Biochemist: The target is a response regulatory domain-containing protein from Chloroflexota: MTRTEKNKKKILLVEDEPIVGRLCTRILNAEGFEVDFVPDGRMAMRAVENTDYDLCVSDIRLPGLTGIELYERLKENKPELSLRMIFITGDTMNVNVRSFIQESGIPCLMKPFTPEKLVAAVKALLE

The starting nanobody, numbered sequentially along its chain, is: EVQLVESGGGVVQPGGSLRLSCVASRIKFRQHSFAWYRQTPGNQRDWLATIDVIGVEFYADSVKGRFTVSRDNAKNTVYLQMNSLRPEDTALYYCRDLRYDYWGQGTLVTVSS

Predicted structure:
């Protein structure tokens, strides 16, 4: 075993819809990534305190702490992880969110997205 | 340190075209998103376009349909193709690395008769 024996990259997935979370986990696991799935931003902050993640995929809309608020906290507490974030969203973004995405350059995938789009975004940031 | 060098600015008549280039060095270019801004004297820099790590393009309404951002990862270069130029497009044009928030020195575009 050669390439599969390398350290697996570990992804934090923050998604409040269980079906979406399970699907994204399956897609990323199939590409050789290890995934921890949490349902909200507070659980995400606890997860990053206990584990070093290589990348974070987060829904923009989350109960409690939103995806953008999570990003802002990661900039302060886990700056390397904040440089490897991907947002996902299932609805029309309001003007402020749209402006944030357009001007920040953080990748944002609109639901429904293909497995190929998710994998491409993850690999671009990890390679 | 990130190094961004813009080029391709110049004087052009209304309706003309220019292609700006931004060559980036000292970074893993493929992991970065880039944006183009412009600035007129006495005003803040205006966002024009962004291209992210997977090539998704975003545009300000004022330039949509006339400007195209693109990237060539093999050449570590971001482009801004500007068509149908107008006198109000006269400005200093900047490239910005969005991952580390660095700016180039700018390239001047003048659109006049």
């Amino acid at each position: 075993m050669t390439r599969t024996e390398k350290n697996k990259k570990k992804i934090l997935l923050v998604e409040d819809e269980p079906i979406v979370g399970r699907l994204c986990t399956r897609i990323l696991n199939a590409e050789g990534f290890e995934v921890d799935f949490v349902p909200d931003g507070r659980m995400a902050m606890r997860a990053v305190e206990n584990t070093d993640y290589d990348l974070c995929v987060s829904d923009i809309r989350l109960p409690g702490l939103t995806g953008i608020e999570l990003y802002e906290r990661l900039k302060e507490n886990k700056p390397e992880l904040s440089l490897r974030m991907i947002f996902i969203t299932g609805d029309t973004m309001n003007v402020n969110v749209r402006s944030f995405i357009q001007e920040s350059g953080i990748p944002c995938l609109m639901k429904p997205f293909t497995p190929e789009k998710l994998v491409a975004a993850v690999k671009a940031l990890l390679e | 340190e990130v190094q961004l060098v813009e080029s391709g600015g110049g004087v052009v008549q209304p309706g003309g075209s220019l292609r700006l280039s931004c060559v980036a060095s000292r970074i893993k270019f493929r992991q970065h998103s880039f944006a183009w801004y412009r600035q007129t004297p006495g005003n803040q820099r205006d966002w024009l376009a962004t291209i992210d790590v997977i090539g998704v393009e975003f545009y300000a309404d004022s330039v949509k349909g006339r400007f195209t951002v693109s990237r060539d990862n093999a050449k570590n270069t971001v482009y801004l193709q500007m068509n149908s130029l107008r006198p109000e497009d006269t400005a200093l044009y900047y490239c910005r690395d969005l991952r580390y928030d660095y700016w180039g020195q700018g390239t001047l575009v003048t659109v006049s008769s």

Structural biologist: Every structure and outcome here is an in silico prediction, based on how a model rates the interface, and none is measured.

Biochemist: What happens with R30->E in the binder's CDR1 and R99->W in CDR3?

Structural biologist: That variant comes out far behind in the prediction. In the starting design, our template, R30 grazes the target's A124, while R99 rests against target L83, near the like-charged R84. After the swaps there is no reliable pose to inspect. The charge reversal, the bulky tryptophan or both could be responsible.

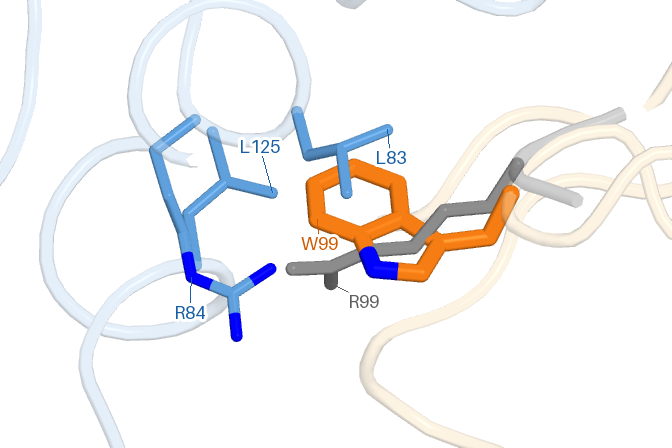
R99->W is shown near target L83, R84 and L125, with the old side chain gray, the new one orange and target residues blue. Dashes in these pictures mark polar contacts in a single prediction; the text counts only contacts that most of the models share.

Biochemist: How about D52->P with V53->D, both in CDR2?

Structural biologist: The calculation strongly disfavors them. Binder D52 lightly touches the target loop at G105 and P107, and V53 sits against helix residues A124 and L125. The variant cannot be placed with confidence. A carboxylate is a poor match for that nonpolar patch, and proline may distort CDR2, but their effects can't be separated.

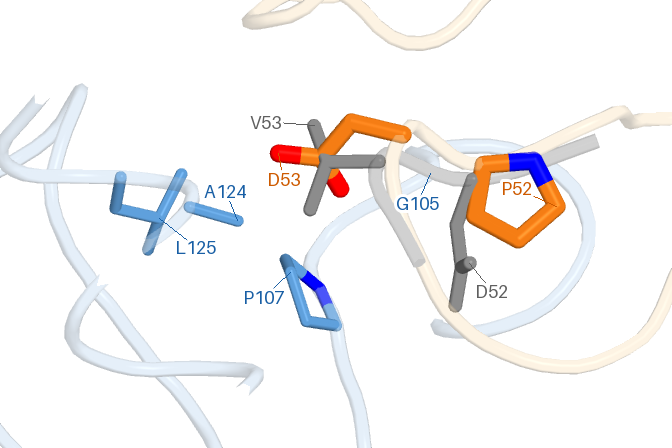
D52->P and V53->D are shown with target G105, P107, A124 and L125.

Biochemist: And D52->N with V56->I, in the same loop?

Structural biologist: This is a poorer predicted binder than the template. The neutral N52 lies closer against target G105 than the aspartate does, but binder S33 loses its own packing there. Position 56 makes no lasting target contact as valine or isoleucine. Trading away the S33 contact may be the cost, though neither swap is tested alone.

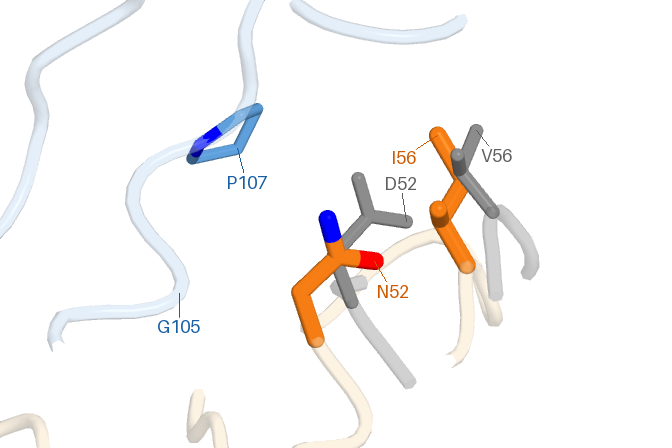
D52->N and V56->I are shown with target G105 and P107.

Biochemist: What about E57->T in CDR2 with R99->K in CDR3?

Structural biologist: The pair comes out ahead in the prediction and becomes the template. Binder position 57 has no persistent target contact before or after. K99 keeps the arginine's packing against target L83, and the close approach to R84 disappears. Lysine is still positive, so any relief from repulsion probably comes from where its charge sits. T57 may also contribute indirectly.

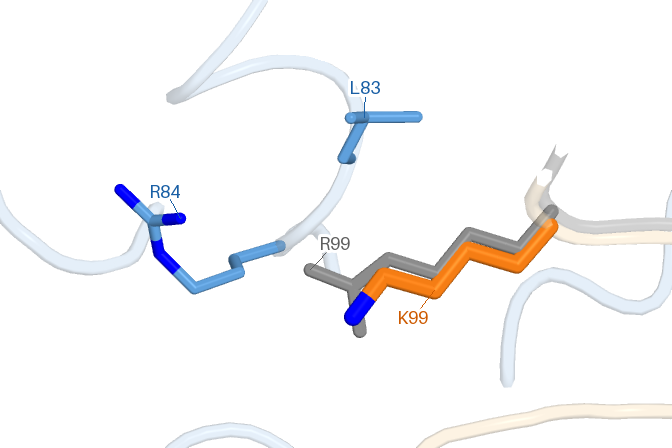
R99->K is shown beside target L83 and R84.

Biochemist: On that template, what do D52->N and F58->R in CDR2 do?

Structural biologist: They give a much poorer predicted binder, with no dependable pose. In the template, D52 brushes target G105 and P107, and the F58 ring lies against Q102 on a target helix. The earlier variant with N52 does keep a pose, so I suspect the exchange of a flat ring for a flexible, charged chain, although the background differs too.

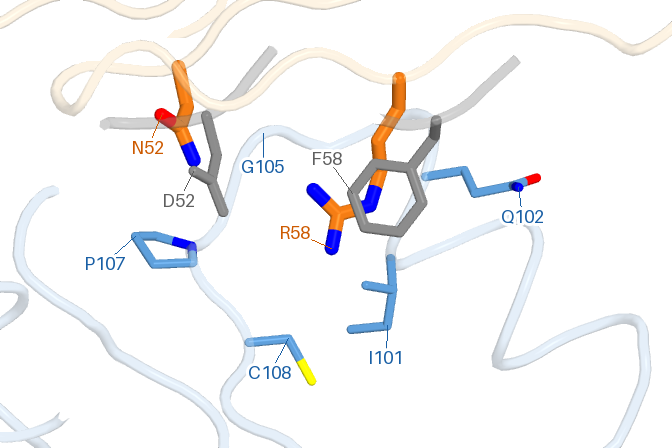
F58->R and D52->N are shown with target I101, Q102, G105, P107 and C108.

Biochemist: Suppose F58->A is combined with L98->Y in CDR3?

Structural biologist: That combination is heavily disfavored by the calculation. The binder's F58 and L98 normally press against target Q102 and S104, but here the model finds no convincing arrangement. Alanine removes the ring from one contact, while tyrosine may crowd the other. Either could undermine the fit.

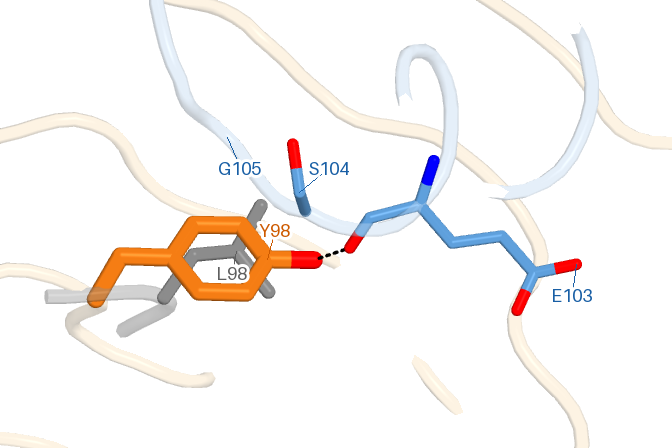
L98->Y is shown with target E103, S104 and G105.

Biochemist: And F58->Y by itself?

Structural biologist: It is a better predicted binder, so Y58 joins the template. Tyrosine lies against target Q102 just as phenylalanine does. The gain belongs to this swap, but no new hydrogen bond appears to explain it. My inference is that the ring preserves the packing while the hydroxyl suits the polar surroundings of a glutamine.

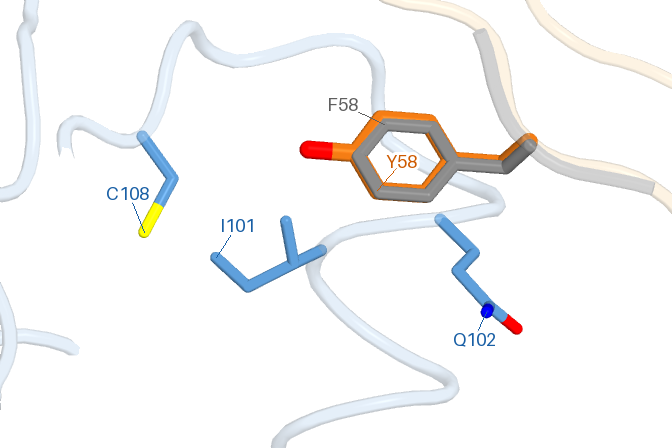
F58->Y is shown with target I101, Q102 and C108.

Biochemist: How does K28->R in CDR1 fare alongside D52->R?

Structural biologist: The variant falls far behind in the prediction. Binder K28 has no regular contact with the target, and D52 only skims G105 and P107. No trustworthy pose emerges afterward. The swap at 52 is the likelier cause, since it puts a long, oppositely charged side chain beside the target loop, but it isn't isolated.

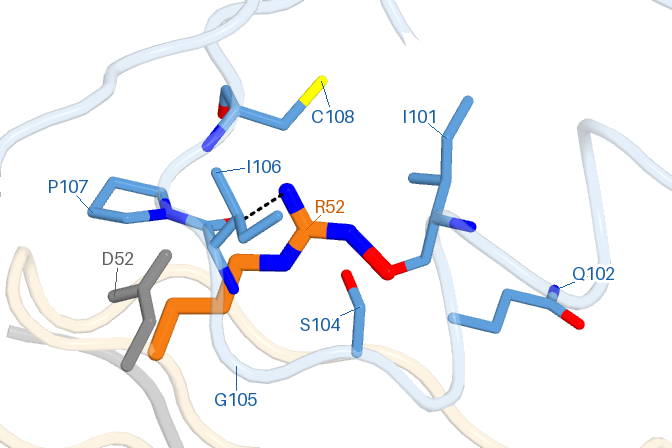
D52->R is shown with the target stretch from I101 to C108, including G105 and P107.

Biochemist: What if Y58->F restores the phenylalanine, together with Y100->K in CDR3?

Structural biologist: The calculation disfavors that by a wide margin. F58 still meets target Q102 and also touches I101. Binder Y100 has a faint contact with target L83, which K100 lacks. We have seen phenylalanine trail tyrosine at 58, and the lysine may add a penalty by bringing positive charge toward the region around target R84. The small contact changes don't account for so large a drop.

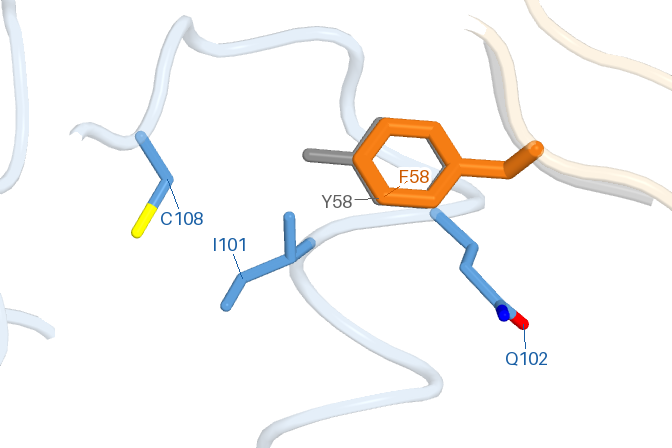
Y58->F is shown with target I101, Q102 and C108.

Biochemist: What comes of G55->S and V56->T in CDR2?

Structural biologist: They are favored by the calculation, and both go into the template. Neither binder position makes a sustained target contact before or after, so direct contacts offer no explanation. Serine could restrict the loop's flexibility, and threonine keeps valine's branched shape while being more comfortable in water. Either might help indirectly.

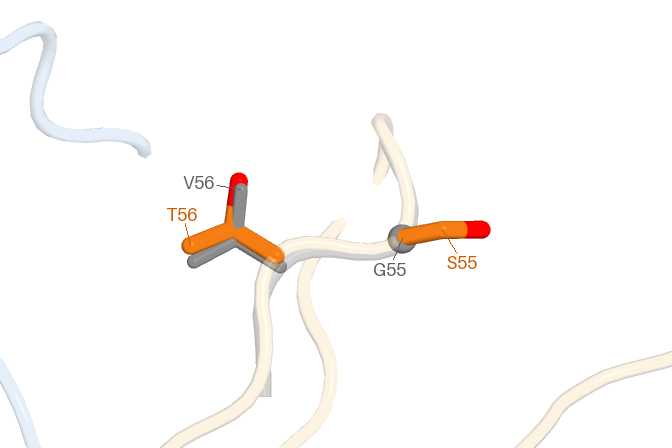
G55->S and V56->T are shown, with no target residue close enough to be drawn.

Biochemist: What does Q31->E do in CDR1?

Structural biologist: It comes out behind in the prediction. Binder Q31 hydrogen-bonds to the backbone of E127, the last residue of the target sequence. E31 loses that bond and only grazes A124, L125 and E127. Glutamate has nearly the same shape but lacks the amide's hydrogen-bond donor, and its charge is probably unwelcome near an acidic residue.

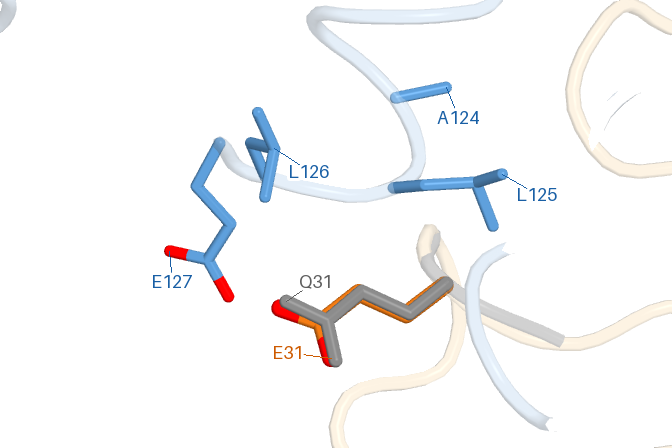
Q31->E is shown with target A124, L125, L126 and E127.

Biochemist: Staying in CDR1, what about S33->N?

Structural biologist: That makes a far poorer predicted binder. Binder S33 nestles against target G105 and hydrogen-bonds to its backbone. N33 keeps both interactions and adds a bond to the backbone of S104, so the contacts don't explain the loss. Perhaps the larger side chain strains a close fit or is costly to strip of water. An extra hydrogen bond need not improve a design.

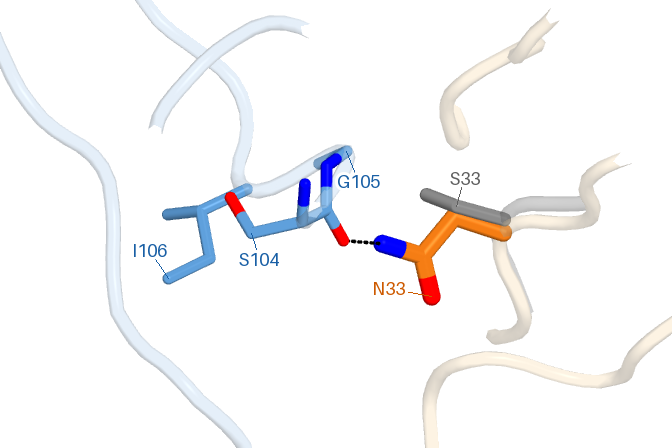
S33->N is shown with target S104, G105 and I106.

Biochemist: And T50->I with Y58->K, in CDR2?

Structural biologist: The prediction puts this variant well behind, and its pose is too uncertain to read. In the template, T50 touches target Q102 and hydrogen-bonds to its backbone, while Y58 covers I101 and Q102. Isoleucine has no hydroxyl and lysine has no ring, so the swaps plausibly remove two supports from the same target residue.

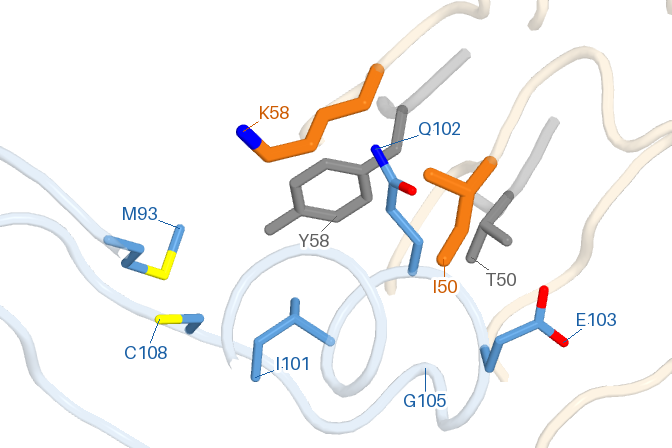
T50->I and Y58->K are shown with target residues including I101, Q102, E103 and G105.

Biochemist: How does Y58->F do when paired with L98->S?

Structural biologist: It is strongly disfavored. F58 stays against target Q102 but lacks the I101 contact of the template's tyrosine. Where binder L98 fits against target S104, the small serine only brushes E103 and S104. Binder Y100 gains packing against target L83, evidently without compensating. Losing leucine's bulk probably compounds the return to phenylalanine.

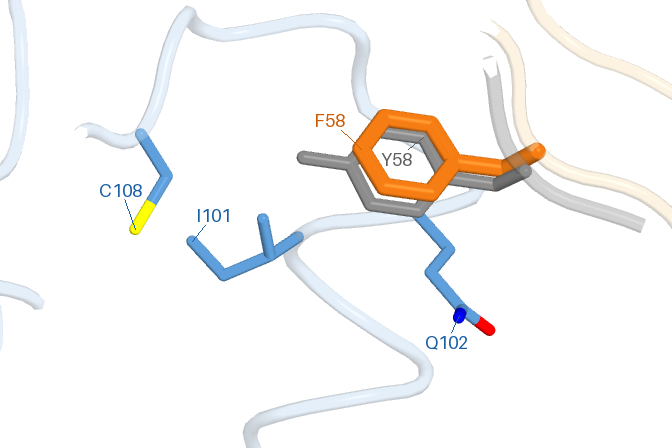
Y58->F is shown with target I101, Q102 and C108.

Biochemist: What about V53->L alone in CDR2?

Structural biologist: Leucine gives a poorer predicted binder. The template's V53 fits against target P107, A124 and L125, whereas L53 keeps only P107 and L125. Elsewhere, binder Q31 gains a hydrogen bond to the A124 backbone, and L98 gains contacts with target E103 and G105. However, the binder's framework residue W47 loses target E103, and its I54 loses A120. The longer side chain seems to shift the whole fit, suggesting that shape matters here as well as hydrophobicity.

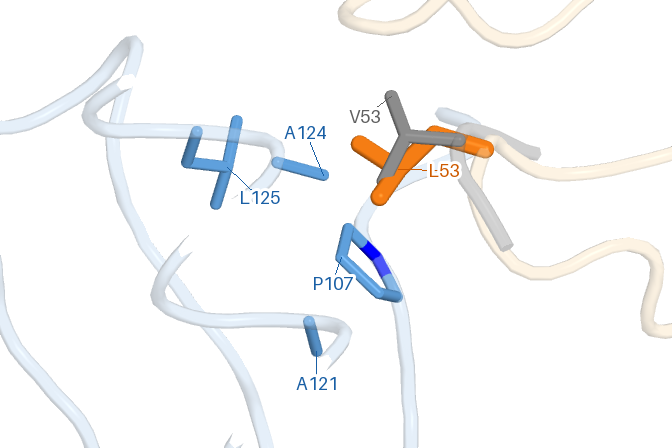
V53->L is shown with target P107, A121, A124 and L125.

Biochemist: And V53->Y together with T50->L?

Structural biologist: That comes out far behind in the prediction. L50 still touches target Q102 but cannot make threonine's hydrogen bond. Y53 retains valine's partners and adds a bond to the backbone of target M85. Binder D52 and I54 now rest against P107, and binder R96 forms a salt bridge with target E103. Meanwhile W47 loses target E103, I54 loses A120, and Y58 loses Q102. I infer that the new contacts can't repay the weakened hold on Q102, though either swap could drive the rearrangement.

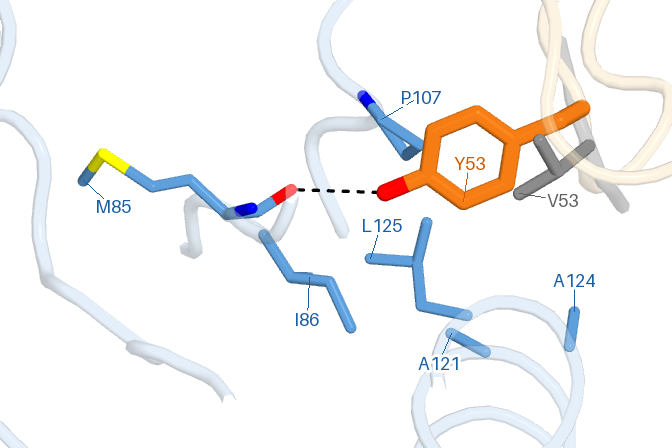
V53->Y is shown with target residues including M85, P107, A124 and L125.

Biochemist: What is the result of D52->R with Y58->F?

Structural biologist: The calculation disfavors it sharply and settles on no credible pose. Template D52 lies at the edge of target G105, P107 and C108, and Y58 meets I101 and Q102. Other variants with F58 keep a pose, while both with R52 lose it. That points toward arginine fitting badly beside this loop, although it is never tested alone.

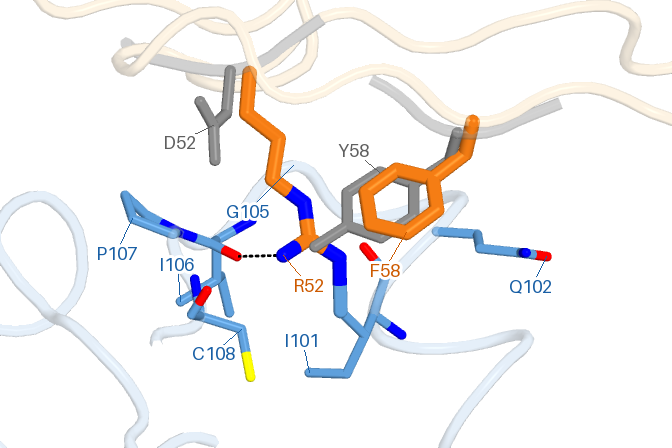
D52->R and Y58->F are shown with target residues including I101, Q102, G105, P107 and C108.

Biochemist: Which design is best overall?

Structural biologist: The template carrying G55->S, V56->T, E57->T, F58->Y and R99->K. It is a far better predicted binder than the start, with a confidently modelled interface. Its sequence is: EVQLVESGGGVVQPGGSLRLSCVASRIKFRQHSFAWYRQTPGNQRDWLATIDVISTTYYADSVKGRFTVSRDNAKNTVYLQMNSLRPEDTALYYCRDLKYDYWGQGTLVTVSS

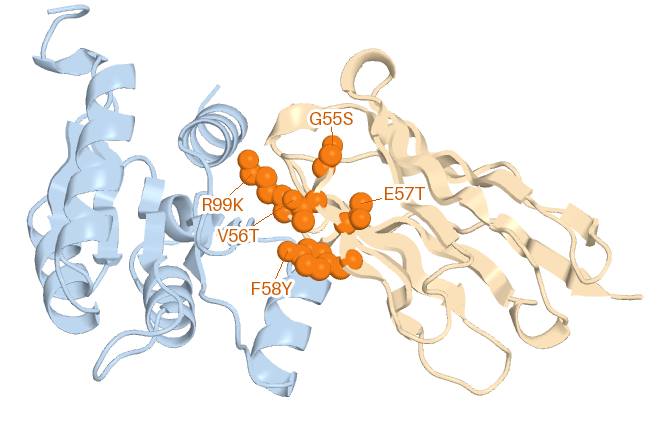
The whole final complex is shown with the target pale blue, the binder pale orange and the side chains that differ from the start as orange spheres.

Biochemist: So what does this target want from a binder?

Structural biologist: The predictions favor a close fit to two helical patches and the loop between them. Around target I101 to E103, the binder uses W47 for packing, T50 for a backbone hydrogen bond, and a ring at 58, preferably tyrosine. L98 supplies aliphatic bulk against target S104, and the small S33 bonds to the G105 backbone. On the other helix, compact V53 meets A124 and L125 along with loop residue P107, I54 covers A120 and A121, and the neutral amide of Q31 reaches the E127 backbone.

The calculation also favors K99 against target L83 and small polar residues at binder positions 55 to 57, though those arrive in pairs and share the credit. It argues against acid at 31, asparagine at 33 and leucine at 53, each tested alone. Paired swaps suggest keeping D52, L98, Y100, the hydroxyl at 50 and the ring at 58, and avoiding charge or extra bulk at 53. Added contacts are no reason to keep a swap that disturbs this predicted fit.